# Side-chain replacements in a minibinder against a urease operon activator

The target was the urease operon transcriptional activator from Pseudomonadota, and the sequence used may represent only one domain. Its binding site was a largely helical surface, rich in arginine and interspersed with serines and small nonpolar patches.

Target sequence: MDAAYRMKRPTDTPIAPVPHGDRVFNTRIRCHSVQSLRQVFIGLASICYVQRGKKRVHWNSRNLFSGPDELLLIAPGTEMNVGNLPKGGEYLADMVSIPPAVIERFRQRYPGQGAQGKPPASLTTMPHNPDILRAWRYLQESLHEQAAPELQSQAAESLLLALSLSGPVGALLQDRSDPMSIRIEQRLHMLPPEQRTLECVADAFHCSVSTLRRRLAREQTGFRRLLDNVQLGQALEQLQTSSLPIAEIAASCGYESASRFSIRFRQHYGLSPSELRQTRQ

Starting minibinder, 89 residues: SDLDVSKLTPKGKKIYKEYEKKANEVSEKYSSGELTSKEADKYIKQLDKLLDQVPDKDDDFKIYIVPFITRLDDIYDLLEYIEDLRNGN

Structure prediction before any mutation:
């Protein structure tokens, strides 16, 4: 992955990350010193496996820890504070993000599977077992080898099934009554930067631009605020996964001012882009 | 916290004067009810351009400007909402 994002094509457009669209994808996070981040927004249902070190998550006045003996399950639309804590000088984790289409196909194929009992919190941990680990490894291999998108989706559904047979996964599978601002933010994460307009979002939600503005005003926010959050989130992903110059990351995420980007990033996450990158070395 | 203009580089002081002029202009238009969303967007772009010209040595000035620009983004959203209401939407 890193090599593909760093290589320049002689005759092509500049190397820039593209949105993942409706695909399942993996984000590998590696750091060698403590990485503390505030207000991390998780737009898609996600499953995080910490292979070395420990992840601390603070959400809704609760602290959760996840290490090598378990998986962390994260509901779509969750905002949390994160600590990535090395052990023996290394933190290594993989987070798989599952788009809504894959979740819906799983629900249709296995009605009611994994939705038993009280609805789980937006964040939970689940011990893994051999079936879960086999499904996880297959999914990781499918993504790494760039298998056909249909095969990647099937691998993700097999992981969901393995998890659902071991415990409740309702946070990943159930519809949530999210505020409009969260739903718009989720949509913006899936769109390429040039389509991150209130018009494109209004079309997707089958309503007018004026209707979206009114609903955002009721939530005491606005479209530019949400767009800024999405741009910062994509920049975080690129800082975690690539060696691109910080100025190029800012530009590719839609920032016209690199200085404004760096200051906004620090204000939002609690550390600068440079400080984040230093944790990886 | 507060910016000490006397400690800025000569280039930083020059940019500060232009910032101050633009910040006062947009603030006066807003307080008088004359600022449109299109004008707010124009000022935001001009201020971002000024921000990128600020020398790295004048980091306190960069930190000082960004909250003002961020507030203008919020004002832009508010002005678009108000303009929708005035047009019956």
């Amino acid at each position: 992955m890193d090599a593909a994002y760093r290589m320049k094509r002689p005759t092509d457009t500049p190397i820039a990350p593209v949105p993942h669209g409706d695909r399942v994808f993996n984000t590998r996070i590696r750091c060698h010193s403590v990485q503390s981040l505030r207000q991390v927004f998780i737009g898609l249902a996600s499953i995080c496996y910490v292979q070395r070190g420990k992840k601390r998550v603070h959400w809704n006045s609760r602290n959760l820890f996840s290490g090598p003996d378990e998986l962390l399950l994260i509901a779509p639309g969750t905002e949390m504070n994160v600590g990535n804590l090395p052990k023996g000088g290394e933190y290594l984790a993989d987070m798989v993000s599952i788009p809504p289409a894959v979740i819906e196909r799983f629900r249709q194929r296995y009605p009611g599977q994994g939705a038993q009992g009280k609805p789980p919190a937006s964040l939970t941990t689940m011990p893994h077992n051999p079936d879960i680990l086999r499904a996880w490894r297959y999914l990781q291999e499918s993504l790494h080898e760039q298998a056909a998108p249909e095969l990647q989706s099937q691998a993700a559904e097999s992981l969901l099934l393995a998890l659902s047979l071991s415990g409740p996964v309702g946070a990943l599978l159930q519809d949530r009554s999210d505020p409009m601002s969260i739903r718009i933010e989720q949509r913006l994460h899936m769109l390429p930067p040039e389509q991150r307009t209130l018009e494109c979002v209004a079309d997707a939600f089958h309503c007018s631009v004026s209707t979206l503005r009114r609903r955002l005003a009721r939530e005491q926010t606005g479209f530019r605020r949400l767009l800024d959050n999405v741009q910062l989130g994509q920049a975080l992903e690129q800082l975690q996964t690539s060696s691109l110059p910080i100025a190029e990351i800012a530009a590719s995420c839609g920032y016209e001012s690199a200085s404004r980007f760096s200051i906004r990033f620090r204000q939002h996450y609690g550390l600068s882009p440079s400080e984040l990158r230093q944790t990886r070395q | 916290s507060d910016l000490d203009v006397s400690k800025l580089t000569p280039k930083g002081k020059k940019i500060y004067k232009e910032y101050e002029k633009k910040a006062n202009e947009v603030s006066e238009k807003y307080s008088s009810g004359e600022l449109t969303s299109k004008e707010a967007d124009k000022y935001i772009k001009q201020l971002d351009k000024l921000l990128d010209q600020v020398p790295d040595k004048d980091d306190d000035f960069k930190i000082y400007i960004v909250p003002f620009i961020t507030r203008l983004d919020d004002i832009y959203d508010l002005l678009e909402y108000i303009e929708d209401l005035r047009n019956g939407n």

The binder met this site with helices 2 and 3. Each mutant was made from the best design so far, called the reference, and compared with it. All structures and binding effects described here were computed, and only experiments could confirm them.

## 1. V66G and D77R

The replacements V66G and D77R, both in helix 3, were strongly disfavored by the calculation. In the reference, V66 lay against target I263 and R264, while D77 touched target G222 and R224 and hydrogen-bonded to the backbone of F223 and R224. The mutant could not be placed reliably, leaving its contacts unknown. Glycine probably sacrificed packing and helix stability, while arginine would bring positive charge to an already positive surface.

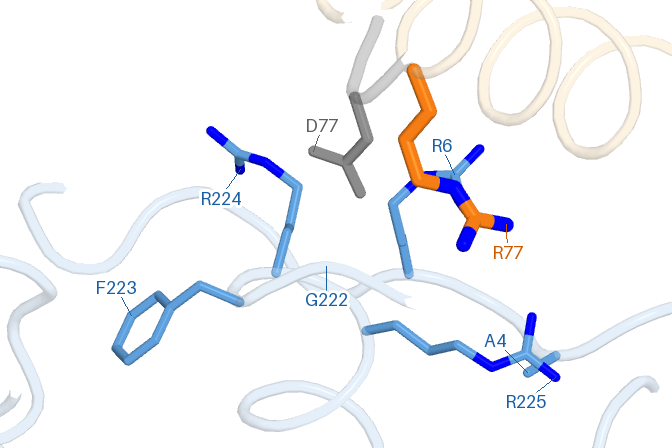
D77R is shown with the old side chain in gray, the new one in orange, and target residues including G222, F223, R224 and R225 in blue. Only one of the repeated predictions is pictured each time, with dashes for its possible hydrogen bonds; the discussion ignores those that don't recur across predictions.

## 2. V66P and D73K

Together, V66P and D73K were predicted to destabilize the complex greatly. D73, in the middle of helix 3, had formed salt bridges with target R224 and R260, which lysine would be expected to repel. Proline lacks a backbone amide hydrogen and may have distorted the helix where V66 had met target I263 and R264. No dependable structure emerged to test either explanation.

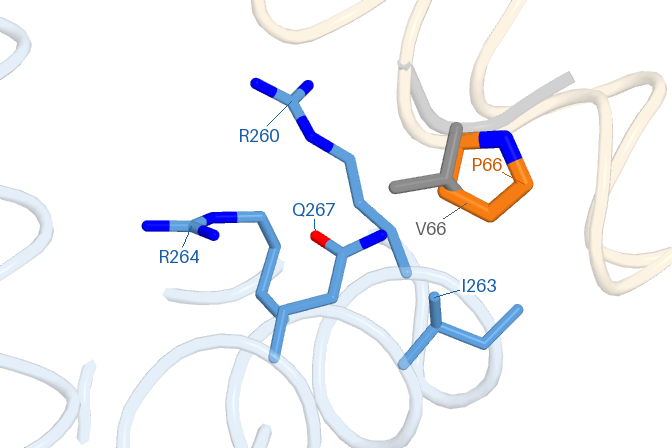
V66P is overlaid on the reference pose beside target R260, I263, R264 and Q267.

## 3. K45H and D77L

With K45H and D77L, the modelled interaction became much weaker. K45, in helix 2, had only grazed target E256, whereas D77 had bonded to the target backbone. Leucine resembles aspartate in shape, but its side chain cannot accept hydrogen bonds. That loss was a plausible cause, although the mutant's binding geometry was uncertain.

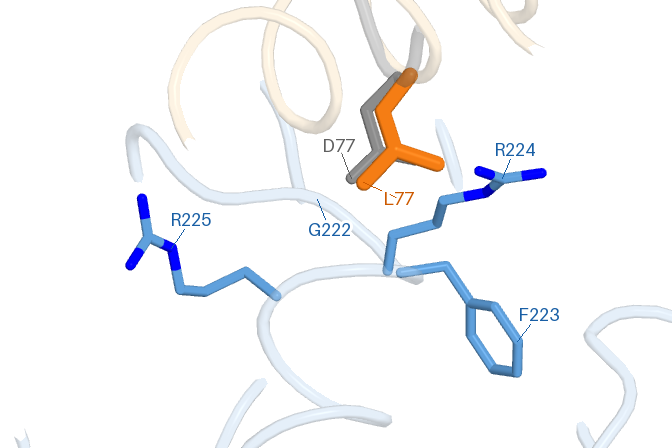
D77L is superimposed on the reference pose with target G222, F223, R224 and R225.

## 4. Y76Q and D77E

The adjacent helix 3 replacements Y76Q and D77E were predicted to be damaging, and the complex was poorly defined. Y76 had rested against target R224, and glutamine offers less surface for such packing. Glutamate kept the charge of D77 but added a methylene group, perhaps pushing the carboxylate out of register with the target backbone.

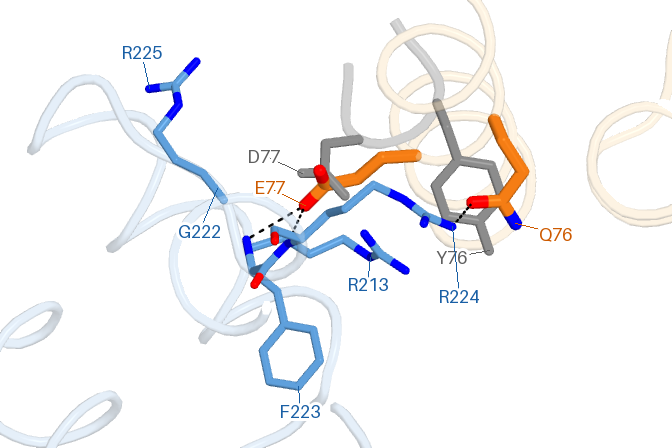
Y76Q and D77E appear with target R213, G222, F223, R224 and R225.

## 5. D48N and D77L

Combining D48N with D77L was heavily disfavored by the calculation, which gave no trustworthy arrangement. D48, in helix 2, had contacted target S257 and formed a salt bridge with R260, despite lying near the negative E256. Asparagine would relieve that repulsion but forfeit the salt bridge. Its net effect could not be separated from that of losing D77.

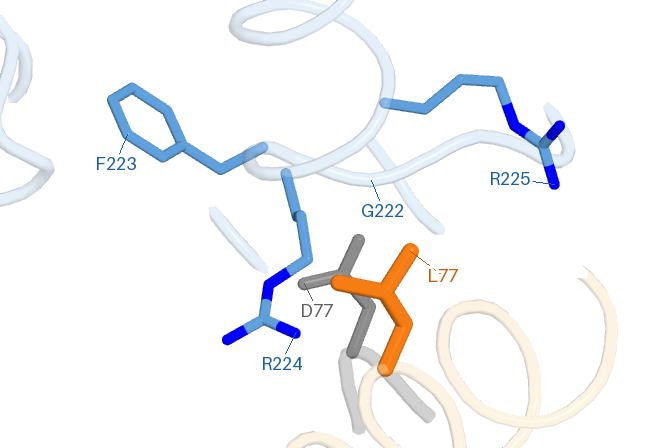
D77L is drawn beside target G222, F223, R224 and R225.

## 6. K45A and D77L

The mutant carrying K45A and D77L had a far weaker modelled interaction and no settled position on the target. Alanine would be too short to keep the glancing contact of K45 with target E256. Since histidine and alanine at position 45 gave similar outcomes, suspicion fell on the shared D77L.

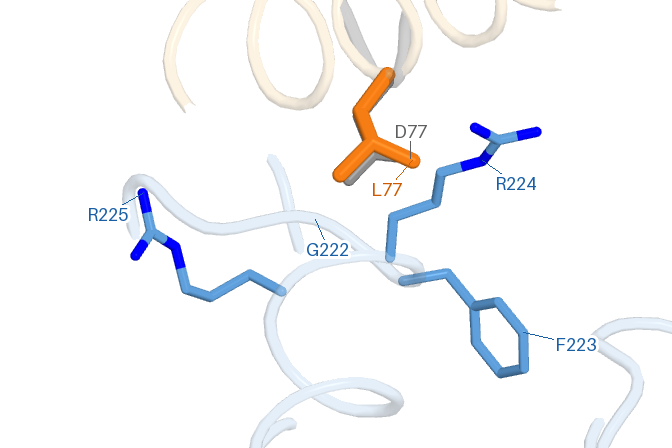
Target G222, F223, R224 and R225 surround D77L, placed on the reference pose.

## 7. D52S and D77L

D52S with D77L was predicted to be severely damaging. In helix 2, D52 had hydrogen-bonded to target S257 and the backbone of S259. Serine, shorter and uncharged, might not reach these partners, though the model was too uncertain to tell. The pair may thus have removed polar anchors from both binding helices.

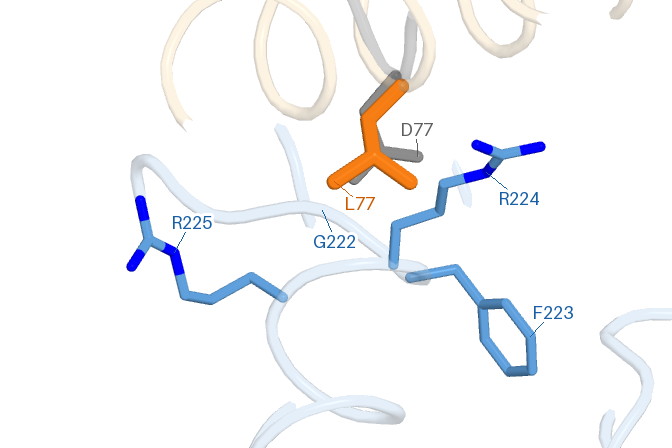
D77L is laid onto the reference pose near target G222, F223, R224 and R225.

## 8. I69D and D77F

Introducing I69D and D77F into helix 3 was predicted to destabilize the complex markedly, and no clear binding mode remained. I69 had nestled against target R260. Aspartate might attract that arginine, but would offer little nonpolar surface to its long side chain. Phenylalanine at position 77 would add bulk while removing the hydrogen-bond acceptors.

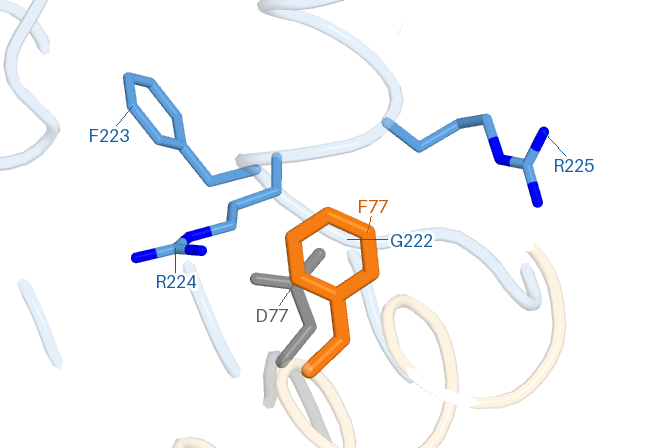
D77F is overlaid on the reference pose with target G222, F223, R224 and R225.

## 9. K62Y and N89L

K62Y and N89L made the modelled interaction much weaker. K62, early in helix 3, had only brushed target S259 and I263, and N89, in the terminal loop, had just reached target S210. Such light contacts did not explain so large a loss, and the mutant's own contacts could not be established.

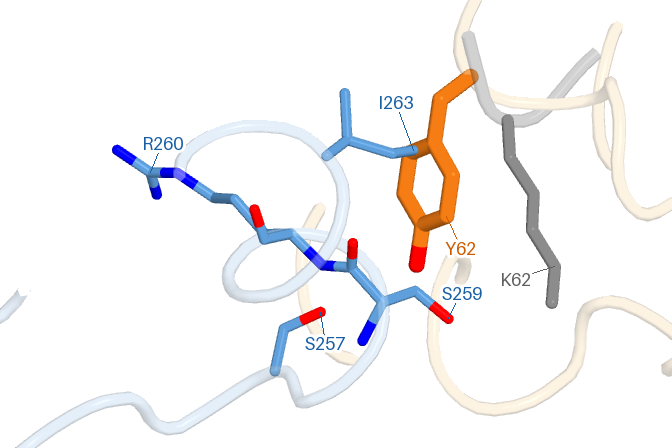
K62Y is superimposed on the reference pose beside target S257, S259, R260 and I263.

## 10. D77E and N89D

The pair D77E and N89D was strongly disfavored by the calculation, leaving the binder's placement in doubt. As in mutant 4, keeping a negative charge at position 77 did not preserve the complex, which suggested that bonding to the backbone of target F223 and R224 depended on side-chain length. N89D, near target S210, may also have contributed.

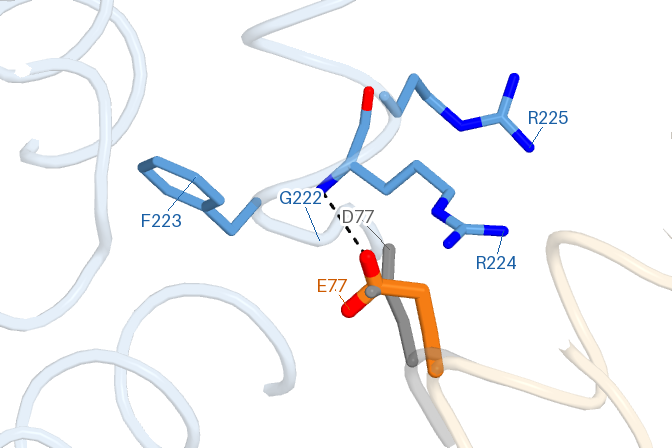
D77E appears next to target G222, F223, R224 and R225.

## 11. D52E and I69M

D52E and I69M were predicted to be highly damaging. Both kept the chemical class of the original residue while extending its reach. Glutamate may have overshot the hydrogen bonds of D52 to target S257 and S259, and flexible methionine may have fitted target R260 less well than isoleucine. Without a reliable model, neither could be singled out.

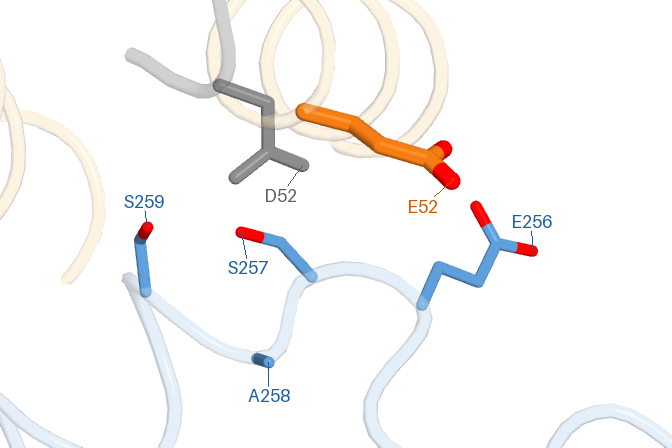
D52E is shown with target E256, S257, A258 and S259.

## 12. N24D and L51V

N24D and L51V were predicted to be tolerated, with essentially no change. Position 24, in helix 1, made no lasting target contact in either form. In helix 2, L51 had touched target S259 and R260, whereas the smaller valine reached only S259. Meanwhile, binder D52 gained a hydrogen bond to S259, possibly offsetting the lost packing. The starting design remained the reference.

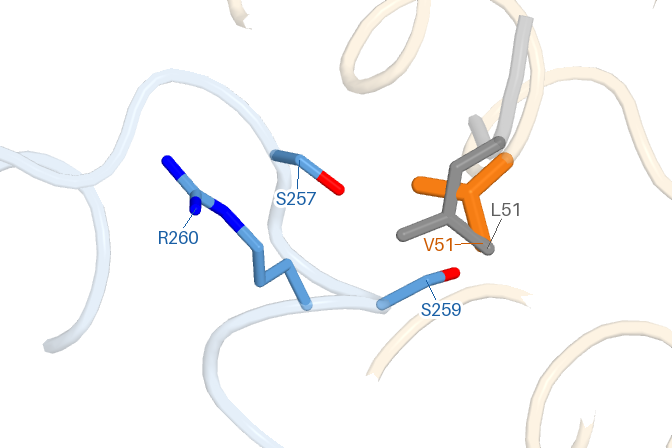
L51V is drawn with target S257, S259 and R260.

## 13. Y76Q and D77Y

With Y76Q and D77Y, the modelled interaction weakened sharply and lost its defined geometry. Both original residues had contacted target R224. Mutant 4 also carried Y76Q and had suffered less, so glutamate appeared less harmful than tyrosine at position 77. A bulky neutral ring probably suited this stretch of target backbone less well than a carboxylate did.

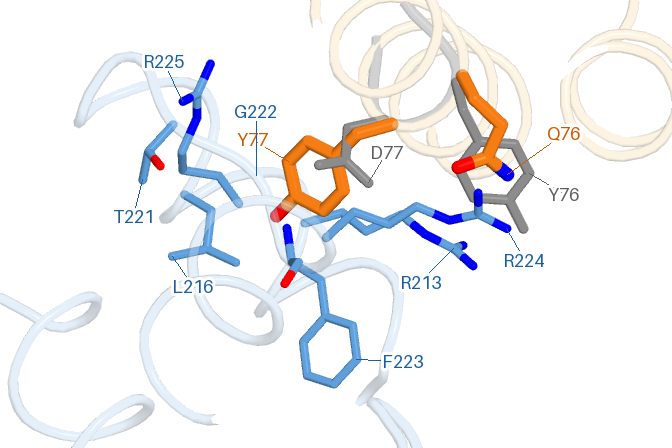
Y76Q and D77Y are laid onto the reference pose among target residues including R213, G222, F223 and R224.

## 14. K62Q and Y81E

K62Q and Y81E, toward opposite ends of helix 3, were predicted to destabilize the complex substantially. K62 had made only marginal contact, but Y81 had lain across target R214 and A217. Although glutamate would complement the arginine's charge, it probably could not replace the ring's broad packing surface. The new contacts were unresolved, and a role for K62Q remained possible.

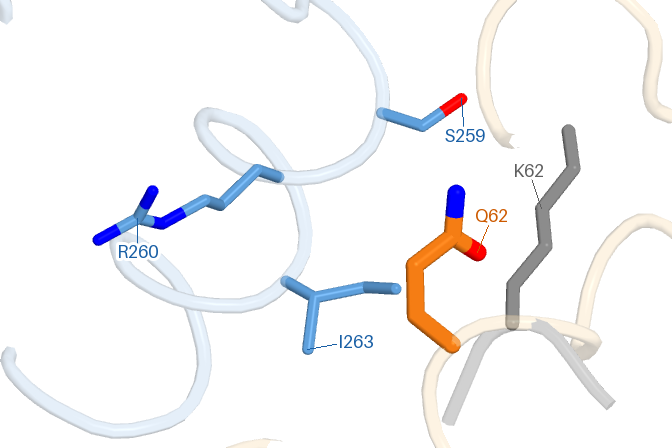
K62Q is placed on the reference pose near target S259, R260 and I263.

## 15. D59E and I69L

The helix 3 replacements D59E and I69L were predicted to be advantageous. D59 had no persistent target contact, while the longer glutamate just reached target I263. L69 retained the packing against target R260 and added a backbone hydrogen bond to it. Binder K62 also gained a hydrogen bond to target S259. Leucine generally suits helices better than β-branched isoleucine and may have let this one settle more favorably, although neither replacement was tested alone. Both were carried forward in the new reference.

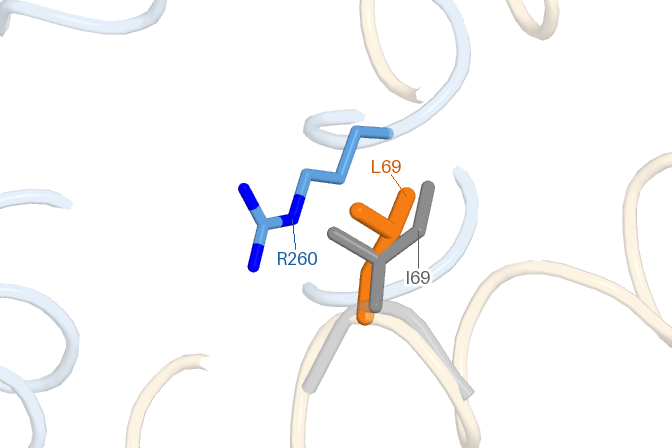
I69L is shown beside target R260.

## 16. L51V and P67N

L51V and P67N made the modelled interaction much stronger. In helix 3, P67 had scarcely reached target Q267, whereas asparagine hydrogen-bonded to it. Removing proline may also have made the helix more regular. As in mutant 12, V51 kept contact with target S259 but not R260, and binder D52 gained a hydrogen bond to S259. Binder D48 lost its packing against target S257.

The neutral outcome of mutant 12 pointed to P67N as the likelier source of the gain, but that comparison involved a different background and partner replacement. Both L51V and P67N were retained.

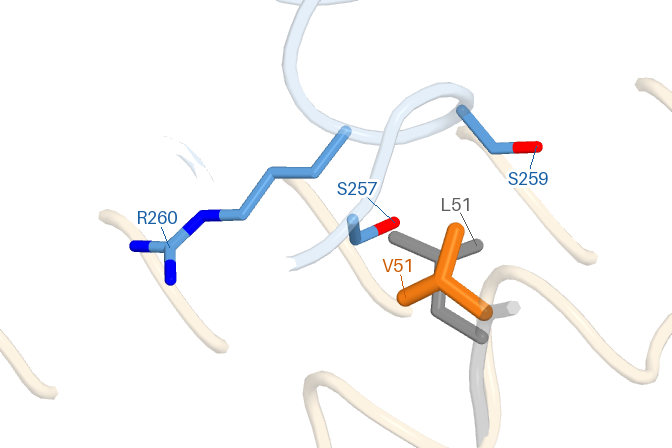
L51V appears alongside target S257, S259 and R260.

## The resulting design

Mutant 16 was the best design overall. It carried L51V, D59E, P67N and I69L, and was strongly favored by the calculation over the starting design, with a confidently predicted interface.

Final sequence: SDLDVSKLTPKGKKIYKEYEKKANEVSEKYSSGELTSKEADKYIKQLDKLVDQVPDKDEDFKIYIVNFLTRLDDIYDLLEYIEDLRNGN

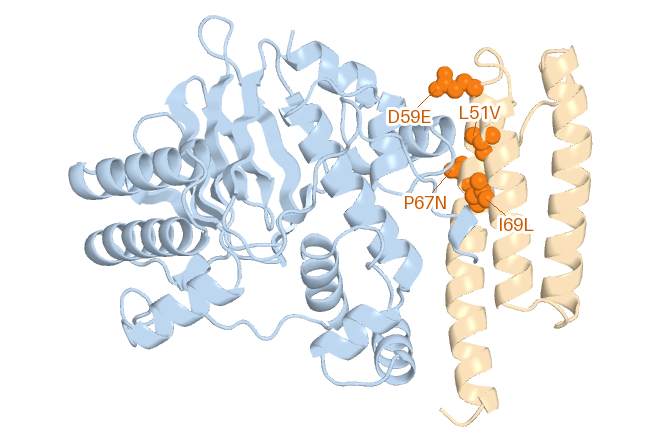
The final complex is shown with the target in pale blue, the binder in pale orange, and the side chains introduced by L51V, D59E, P67N and I69L as orange spheres.

## What this target wants from a binder

The predictions favored acidic side chains aligned with the target's arginines. In the final model, binder D41 paired with target R224, D48 with R260, D73 with R224 and R260, D74 with R225, and E80 and D84 with R213. Of these, only D48 and D73 were ever replaced. Short aspartates also appeared to suit binder positions 52 and 77, where they bonded to the target backbone. Every mutant lacking D77 was disfavored, although each carried a second replacement.

Around these polar contacts, the favored binder placed aliphatic V51, I63, V66 and L69 against the target helix bearing S259, R260 and I263. Aromatic Y76 covered target R224, and Y81 covered R213, R214 and A217. Binder K62 and N67 supplied hydrogen bonds to target S259 and Q267.

Within the limits of paired replacements, the predictions argued against positive charge at binder position 73 or 77, glycine or proline at 66, and loss of K62 or either interface tyrosine. Mutants that traded a packing residue for an additional acid also fared poorly. Even on this positive surface, the calculation favored negative charge placed at the proper reach and supported by close nonpolar packing.